Side-chain recognition between a minibinder and a DUF3263 protein

The target was a DUF3263 domain-containing protein, represented by a sequence that may cover only one domain: MGVTVPYMEPGELAERERSILALERRGFTGPGAKERAIREELGLAPVRYYQLLNALLDDPRALAADPVTVNRLRRVRQSRRTER

Its site combined helical surfaces, bearing both nonpolar and charged side chains, with a short loop and an arginine-rich C-terminal tail.

The starting design was a helical minibinder of 93 residues: PSESLRRVLAYIDRVERAFNHGESTADLLNEGTAASHNLSPAVTEALNDLMLPVYQYVFGAEGYSEGARREIIRRVREGKRRARAATEAELAA

The predicted pose of the binder on its target:
């Protein structure tokens, strides 16, 4: 008797977390457009979106799912400075 | 000041040092997460109004600009005022 329902592997990202990474792959013409996409497409307050994103960057499951995006954002977070 | 107010004010001072004195932002977001634990809704709102532009600066497509820095510094002052006012209102209730 075969398995007829795919199982979800433990430790996979939830849909919301995948959607956050997908939104980070998009280009936006400015911060207002990104804020609207966060509210309208994900249903998140923007500050909550960024809280979740920041936690995702330290999550091995996110790195496994989208290493290009996660490594880029880790680099940005680490190297962003407030110098002139 | 209460424990939560003291913690939030210390974090807001940390944000000010990062943006006024050129300190690294590398740990700033995680420090904000730690500062946000067990806050009343009003104090949380005050912190979040500062944190949103900090997140946008760090992760945003624009990168650093003098205008963004000035806006964050303006919100540092407002955040301190709002956190104090929210705490005072809660103690008076």

Initially, the binder's third helix laid L52, Y55, Q56 and F59 around target Y50, while binder Y57 met the tail. The second helix faced target N54, and the end of the first helix and the following loop made further tail contacts. All structures and outcomes were computed rather than measured, with changes in binding reflecting how each predicted interface was rated. Every variant was made from, and compared with, the best design so far, called the reference.

1. N30R, in the second helix, and N48K, in the third, replaced asparagines that hydrogen-bonded to target N54 and rested against target V47, respectively. Introducing them was predicted to lower binding sharply. R30 found no lasting partner, K48 only grazed V47, and binder A18, F19 and G22 lost tail contacts. Long cationic side chains may have suited this arginine-rich target poorly, though neither was tested alone.

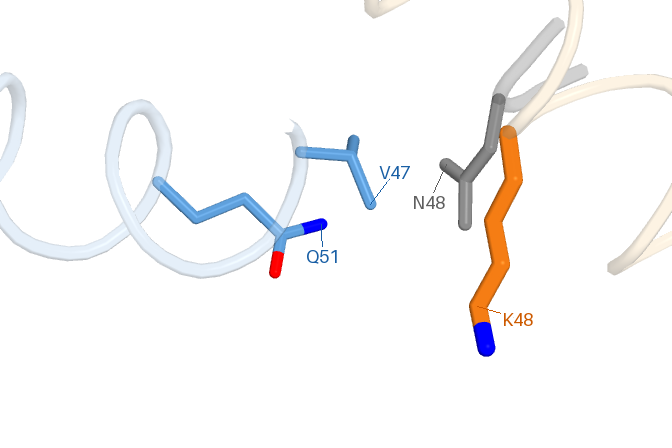
N48K beside target V47 and Q51, with the old side chain gray, the new one orange and target residues blue. Dashes in these pictures mark polar contacts in a single prediction; the description keeps to bonds found in a majority of the models.

2. Q56N and E62F altered third-helix residues that lay against target Y50 and brushed target P31, respectively. Upon these substitutions, the modelled complex formed about as readily, and the reference was kept. N56 hydrogen-bonded to target E35 and Y50, while F62 skimmed target R80. The new bonds perhaps only repaid the cost of removing water from polar groups.

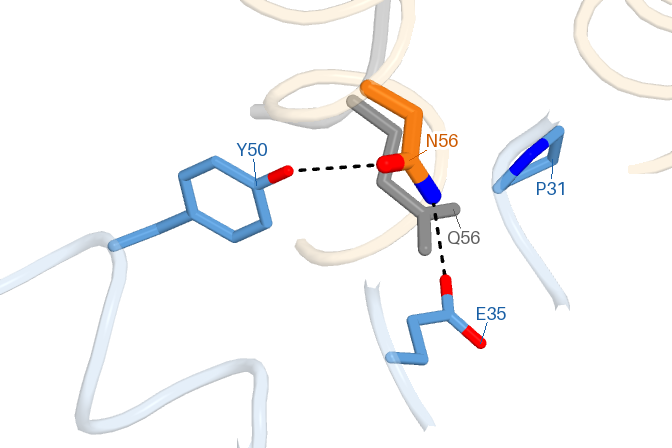
Q56N with target P31, E35 and Y50.

3. Y64F removed the hydroxyl from a loop residue touching target T82 and E83, and R69E reversed a fourth-helix charge that had no regular partner. With both, the binder was predicted to hold the target about as firmly, and neither was retained. F64 lay against target F28, G30 and P31, and E69 grazed target R80. The ring apparently exchanged one surface for another of similar value.

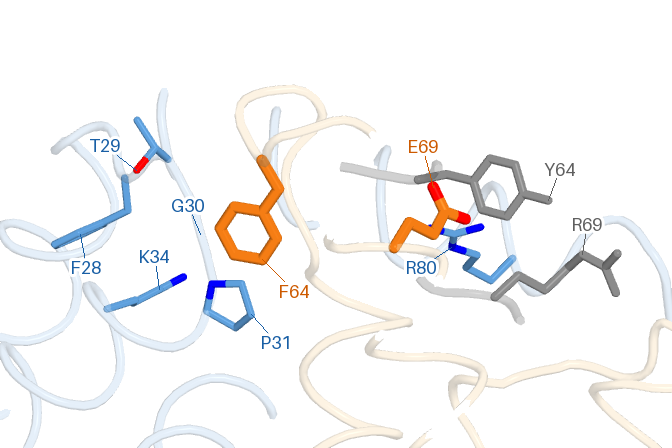
Y64F and R69E near target F28, G30, P31 and R80, with the old binder laid onto the new pose.

4. L29M changed a second-helix residue resting on target N54, and A68D a fourth-helix residue without a steady contact. Carrying both, the binder was improved in predicted binding and became the reference. M29 reached target R77 as well as N54, D68 met target P31, and binder Y64 settled on target G30 and P31. Either methionine's flexible reach or better coverage of the target's short loop could have been responsible.

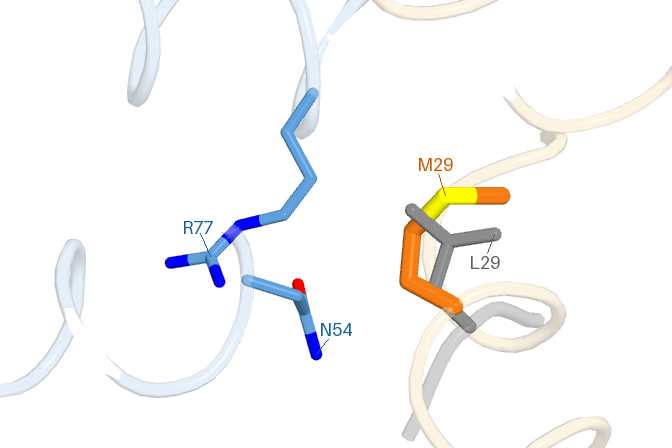
L29M with target N54 and R77.

5. M29D replaced the methionine spanning target N54 and R77, and Y64S the ring covering target G30 and P31. The computed effect on binding was strongly unfavorable. D29 hydrogen-bonded to N54 but no longer reached R77, and S64 had no persistent contact. One polar bond probably could not replace the packing surrendered at two separate patches.

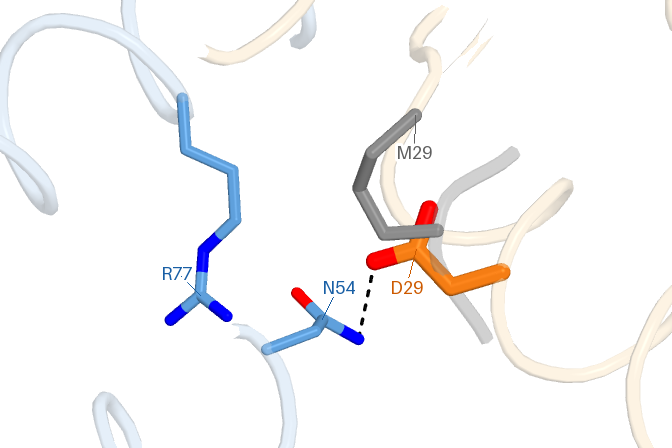
M29D with target N54 and R77.

6. V58Q and F59W changed third-helix neighbors, the valine touching target R80 and the phenylalanine lying among target Y50, L53, L57 and R77. Predicted affinity following these substitutions turned out lower. W59 additionally reached target L73 and V76, and Q58 bonded to R80 through its backbone, but binder G22 and Y57 lost hydrogen bonds to target R81. The added bulk may have displaced the tail.

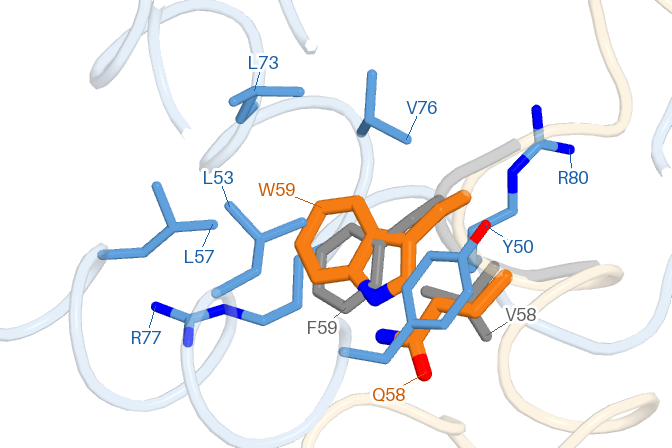
F59W and V58Q among target Y50, L53, L57, L73, V76, R77 and R80.

7. N48I replaced the asparagine against target V47, and I72S a fourth-helix isoleucine against target P31. Introducing the pair lowered predicted binding. I48 still met V47, whereas S72 lost its hold on P31. Reduced nonpolar cover for the proline was a plausible cause, although a cost from the branched side chain at position 48 could not be excluded.

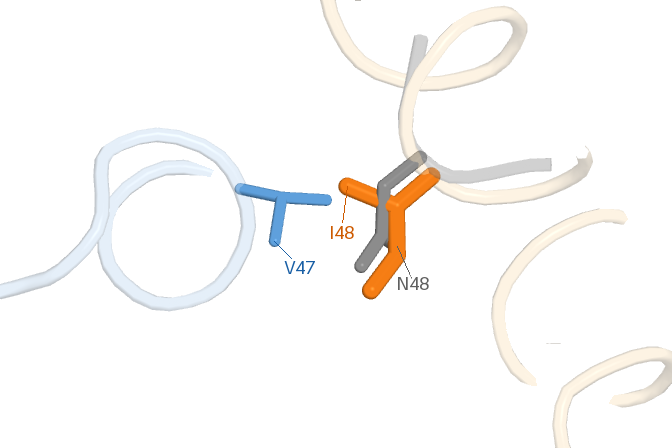
N48I beside target V47.

8. Y57F altered the third-helix tyrosine that lay against target R80 and T82 and hydrogen-bonded to the R81 backbone, while Y64S removed the ring over target G30 and P31. Upon these substitutions, the complex was expected to form less readily. F57 stayed against the tail without the bond to R81, and S64 only brushed the short loop. Either loss could have mattered.

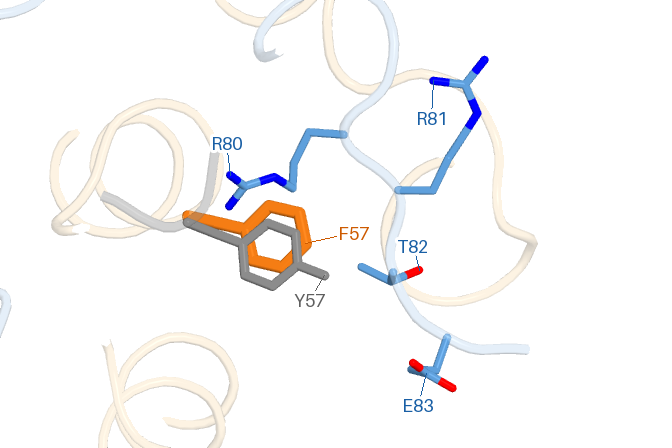
Y57F with target R80, R81, T82 and E83.

9. M29A shortened the side chain touching target N54 and R77, and G60D replaced a third-helix glycine that scarcely met target K34. With both, the modelled binder held the target more firmly, and it became the reference, with D68 retained. A29 still touched N54. D60 formed a salt bridge with K34 and a hydrogen bond to target Y50, which probably outweighed repulsion from nearby target E24, though M29A may also have contributed.

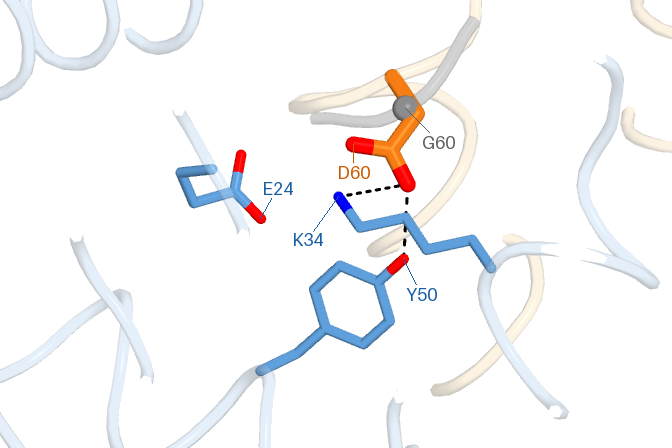
G60D with target E24, K34 and Y50.

10. Y57D replaced the tyrosine now hydrogen-bonded to the backbone of target R81 and T82, and R69M changed an unengaged fourth-helix arginine. Carrying these, the binder was severely impaired in predicted binding. The complex could not be modelled reliably, so no new contacts could be assigned. Loss of the tyrosine's grip on the tail seemed the likelier cause.

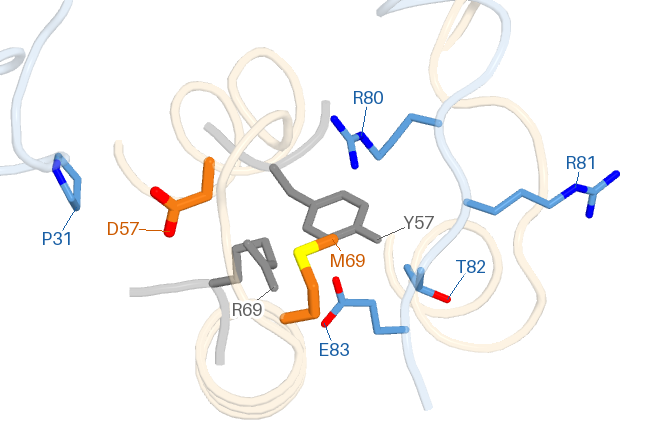
Y57D and R69M near target P31, R80, R81 and T82, with the variant laid onto the earlier design's pose.

11. F59L replaced the ring contacting target Y50, L53, N54, L57 and R77, and I73A trimmed a fourth-helix residue grazing target E83. The computed effect on binding was essentially null, and the reference stood. L59 kept only R77, and A73 had no stable partner. The contacts did not explain why so much packing proved dispensable.

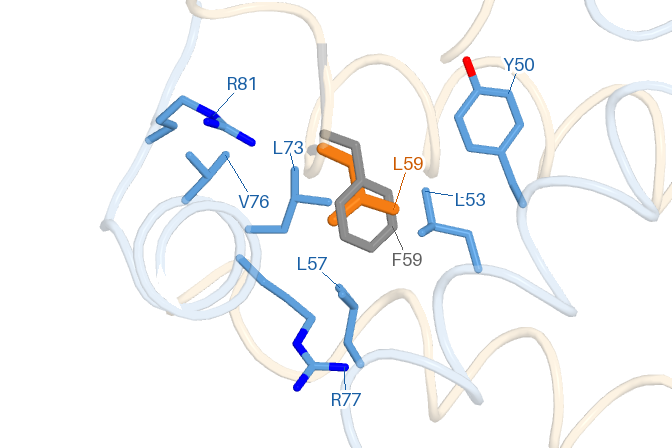
F59L among target Y50, L53, L57 and R77.

12. A26W enlarged a loop residue resting on target Q78, and N48M replaced the asparagine beside target V47. Modelled affinity following these substitutions was lower. M48 preserved the V47 contact, but W26 left Q78 and only skimmed target R77, while binder Y57 stopped packing against target R81. The indole may have been too large for the alanine's place.

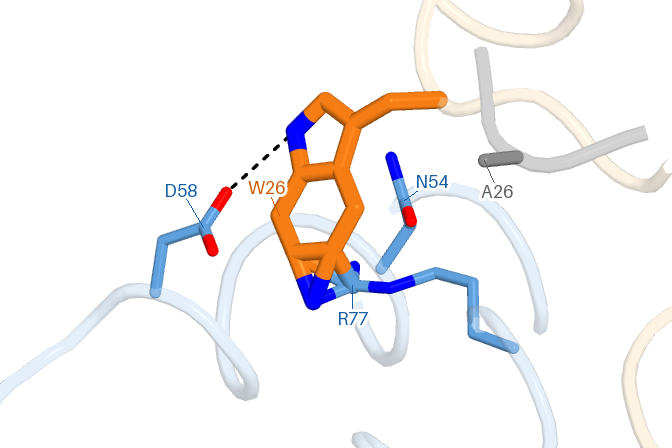
A26W near target N54, D58 and R77, with the old binder laid onto the new pose.

13. T25Y changed a loop residue lightly touching target R80 and R81, and V58E the valine now against target R77. Introducing them was predicted to weaken binding. Y25 made a backbone-to-backbone hydrogen bond with R80, and E58 left R77 for a salt bridge with R80. An ion pair with a presumably mobile tail may have been worth less than the valine's packing.

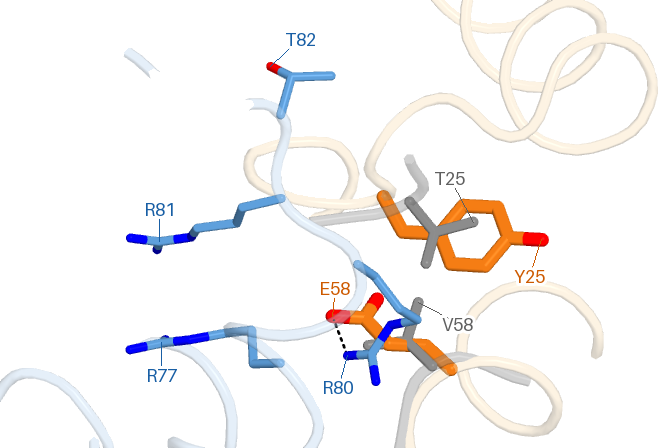
V58E and T25Y with target R77, R80, R81 and T82.

14. F19H, in the first helix, and S24Y, in the following loop, altered residues in marginal contact with target R84 and R80, respectively. Upon these substitutions, the modelled complex formed less readily. H19 had no lasting contact, and Y24 remained marginal. Binder A29 and Y57 lost packing against target N54 and R81 while other contacts appeared, suggesting an indirect effect on how the binder sat.

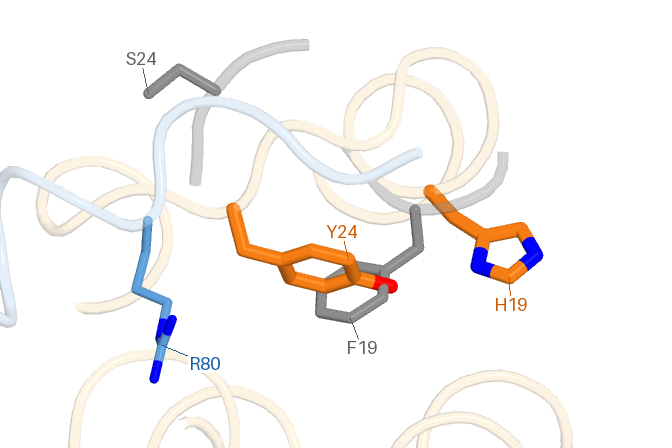
S24Y and F19H with target R80, the old binder laid onto the new pose.

15. V58E replaced the valine on target R77, and F59W enlarged the ring among target Y50, L53, N54, L57 and R77. With this pair, the binder was expected to hold the target less firmly. W59 again added target L73 and V76, while E58 made a backbone hydrogen bond to target R80 but no salt bridge. As in variant 6, the cost could have come from losing valine, accommodating tryptophan, or both.

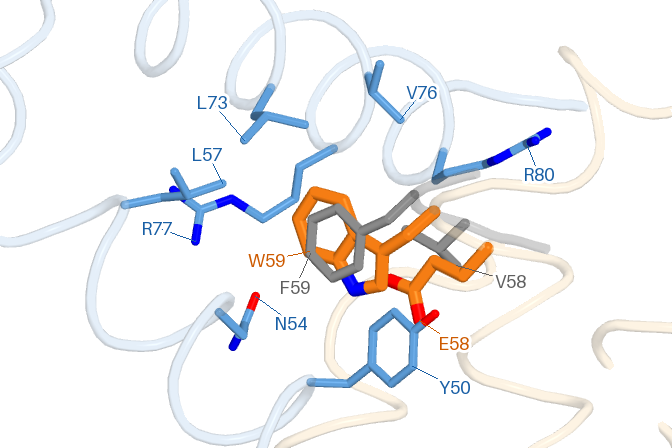
F59W and V58E among target Y50, L73, V76, R77 and R80.

16. E23H changed a loop residue brushing target R81, and L52E a third-helix leucine lying across target P46, V47 and Y50. Carrying both, the binder was about unchanged in predicted binding, and they were not adopted. H23 still brushed R81, while E52 kept only P46 and approached the like charge of target E35. These contacts left the tolerance unexplained.

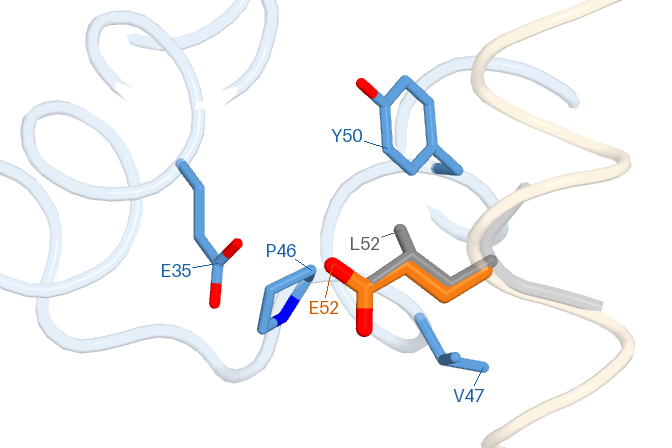
L52E with target E35, P46, V47 and Y50.

17. F19R and H21F replaced first-helix residues that each grazed target R84. Their computed effect on binding was unfavorable. Neither new side chain engaged the target steadily, and binder Y57 lost its packing against target R81. Taken with variant 14, this suggested that F19 helped shape the binder near the tail, although the direct contacts explained little.

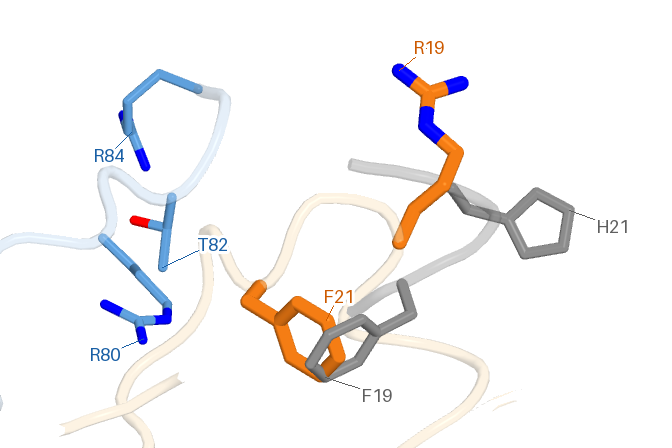
F19R and H21F with target R80, T82 and R84.

18. Y55P replaced a third-helix tyrosine against target Y50 and Q51, and V58T the valine against target R77. Predicted affinity following these substitutions turned out far lower. P55 kept only Y50 and T58 still met R77, but binder N48 lost target V47, and binder F59 lost target Y50 and N54. Proline, which lacks a backbone amide hydrogen, probably distorted the main interface helix.

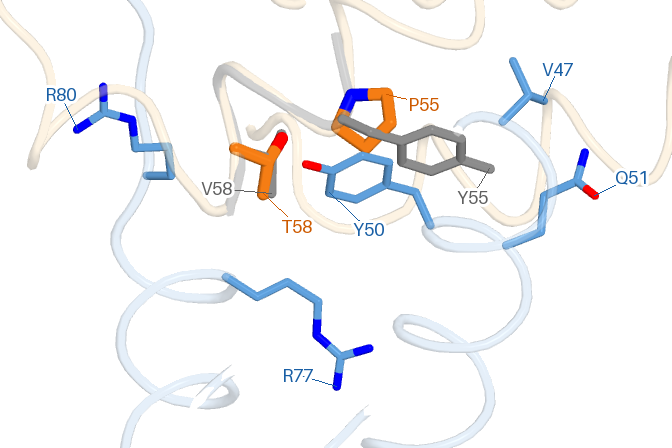
Y55P and V58T with target V47, Y50, Q51 and R77.

19. R6E, in the first helix, and A46E, in the third, altered residues with no sustained target contact. Introducing them left predicted binding essentially intact, and the reference remained. Neither glutamate engaged the target, so added negative charge away from the interface seemed to offer little.

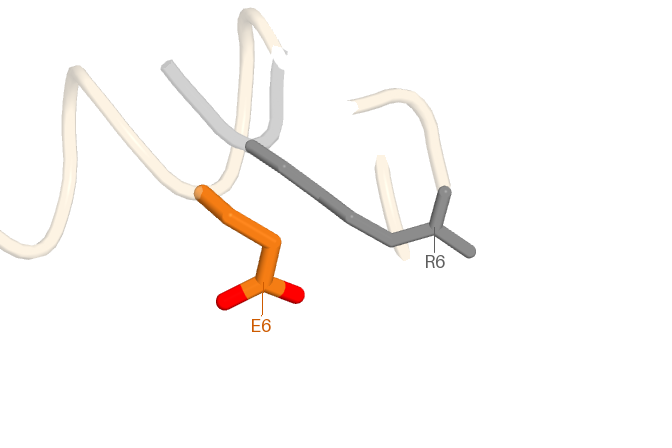
R6E, with no target residue close enough to be drawn.

The best design overall was variant 9, which differed from the start by L29A, G60D and A68D and had a confidently predicted interface: PSESLRRVLAYIDRVERAFNHGESTADLANEGTAASHNLSPAVTEALNDLMLPVYQYVFDAEGYSEGDRREIIRRVREGKRRARAATEAELAA

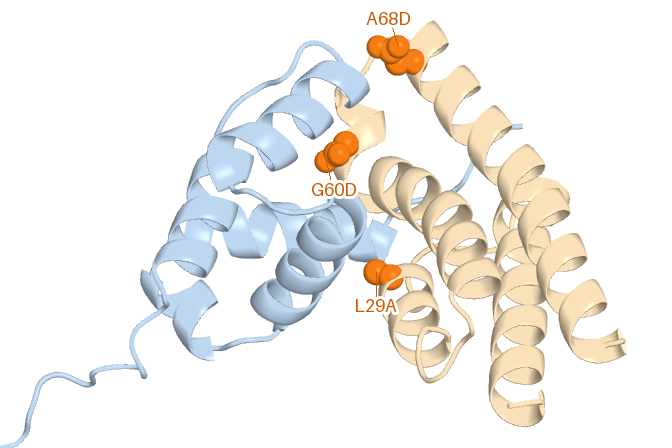
The final complex, with the target pale blue, the binder pale orange and side chains that differ from the start as orange spheres.

The predictions favored an unbroken third helix in the binder, with Y55 against target Y50 and Q51, a small nonpolar V58 against target R77, and a tyrosine at 57 offering both a ring and a hydroxyl to the tail. They also favored aspartate at binder position 60, beside target K34 and Y50, and coverage of target G30 and P31 by an aromatic residue at 64, supported by D68 and perhaps I72. Opposite target N54, the preferred designs had methionine or alanine at 29 and asparagine at 30. Binder positions 52 and 59 were more forgiving than their contacts implied, accepting glutamate and leucine, respectively.

Because substitutions came in pairs, each positional preference remained an inference. The predictions weighed most heavily against variants with proline at binder position 55, aspartate at 57 or 29, or positive charges at 30 and 48. They also disfavored those with serine at 64, polar residues at 58, tryptophan at 26 or 59, or a replacement for F19 or N48.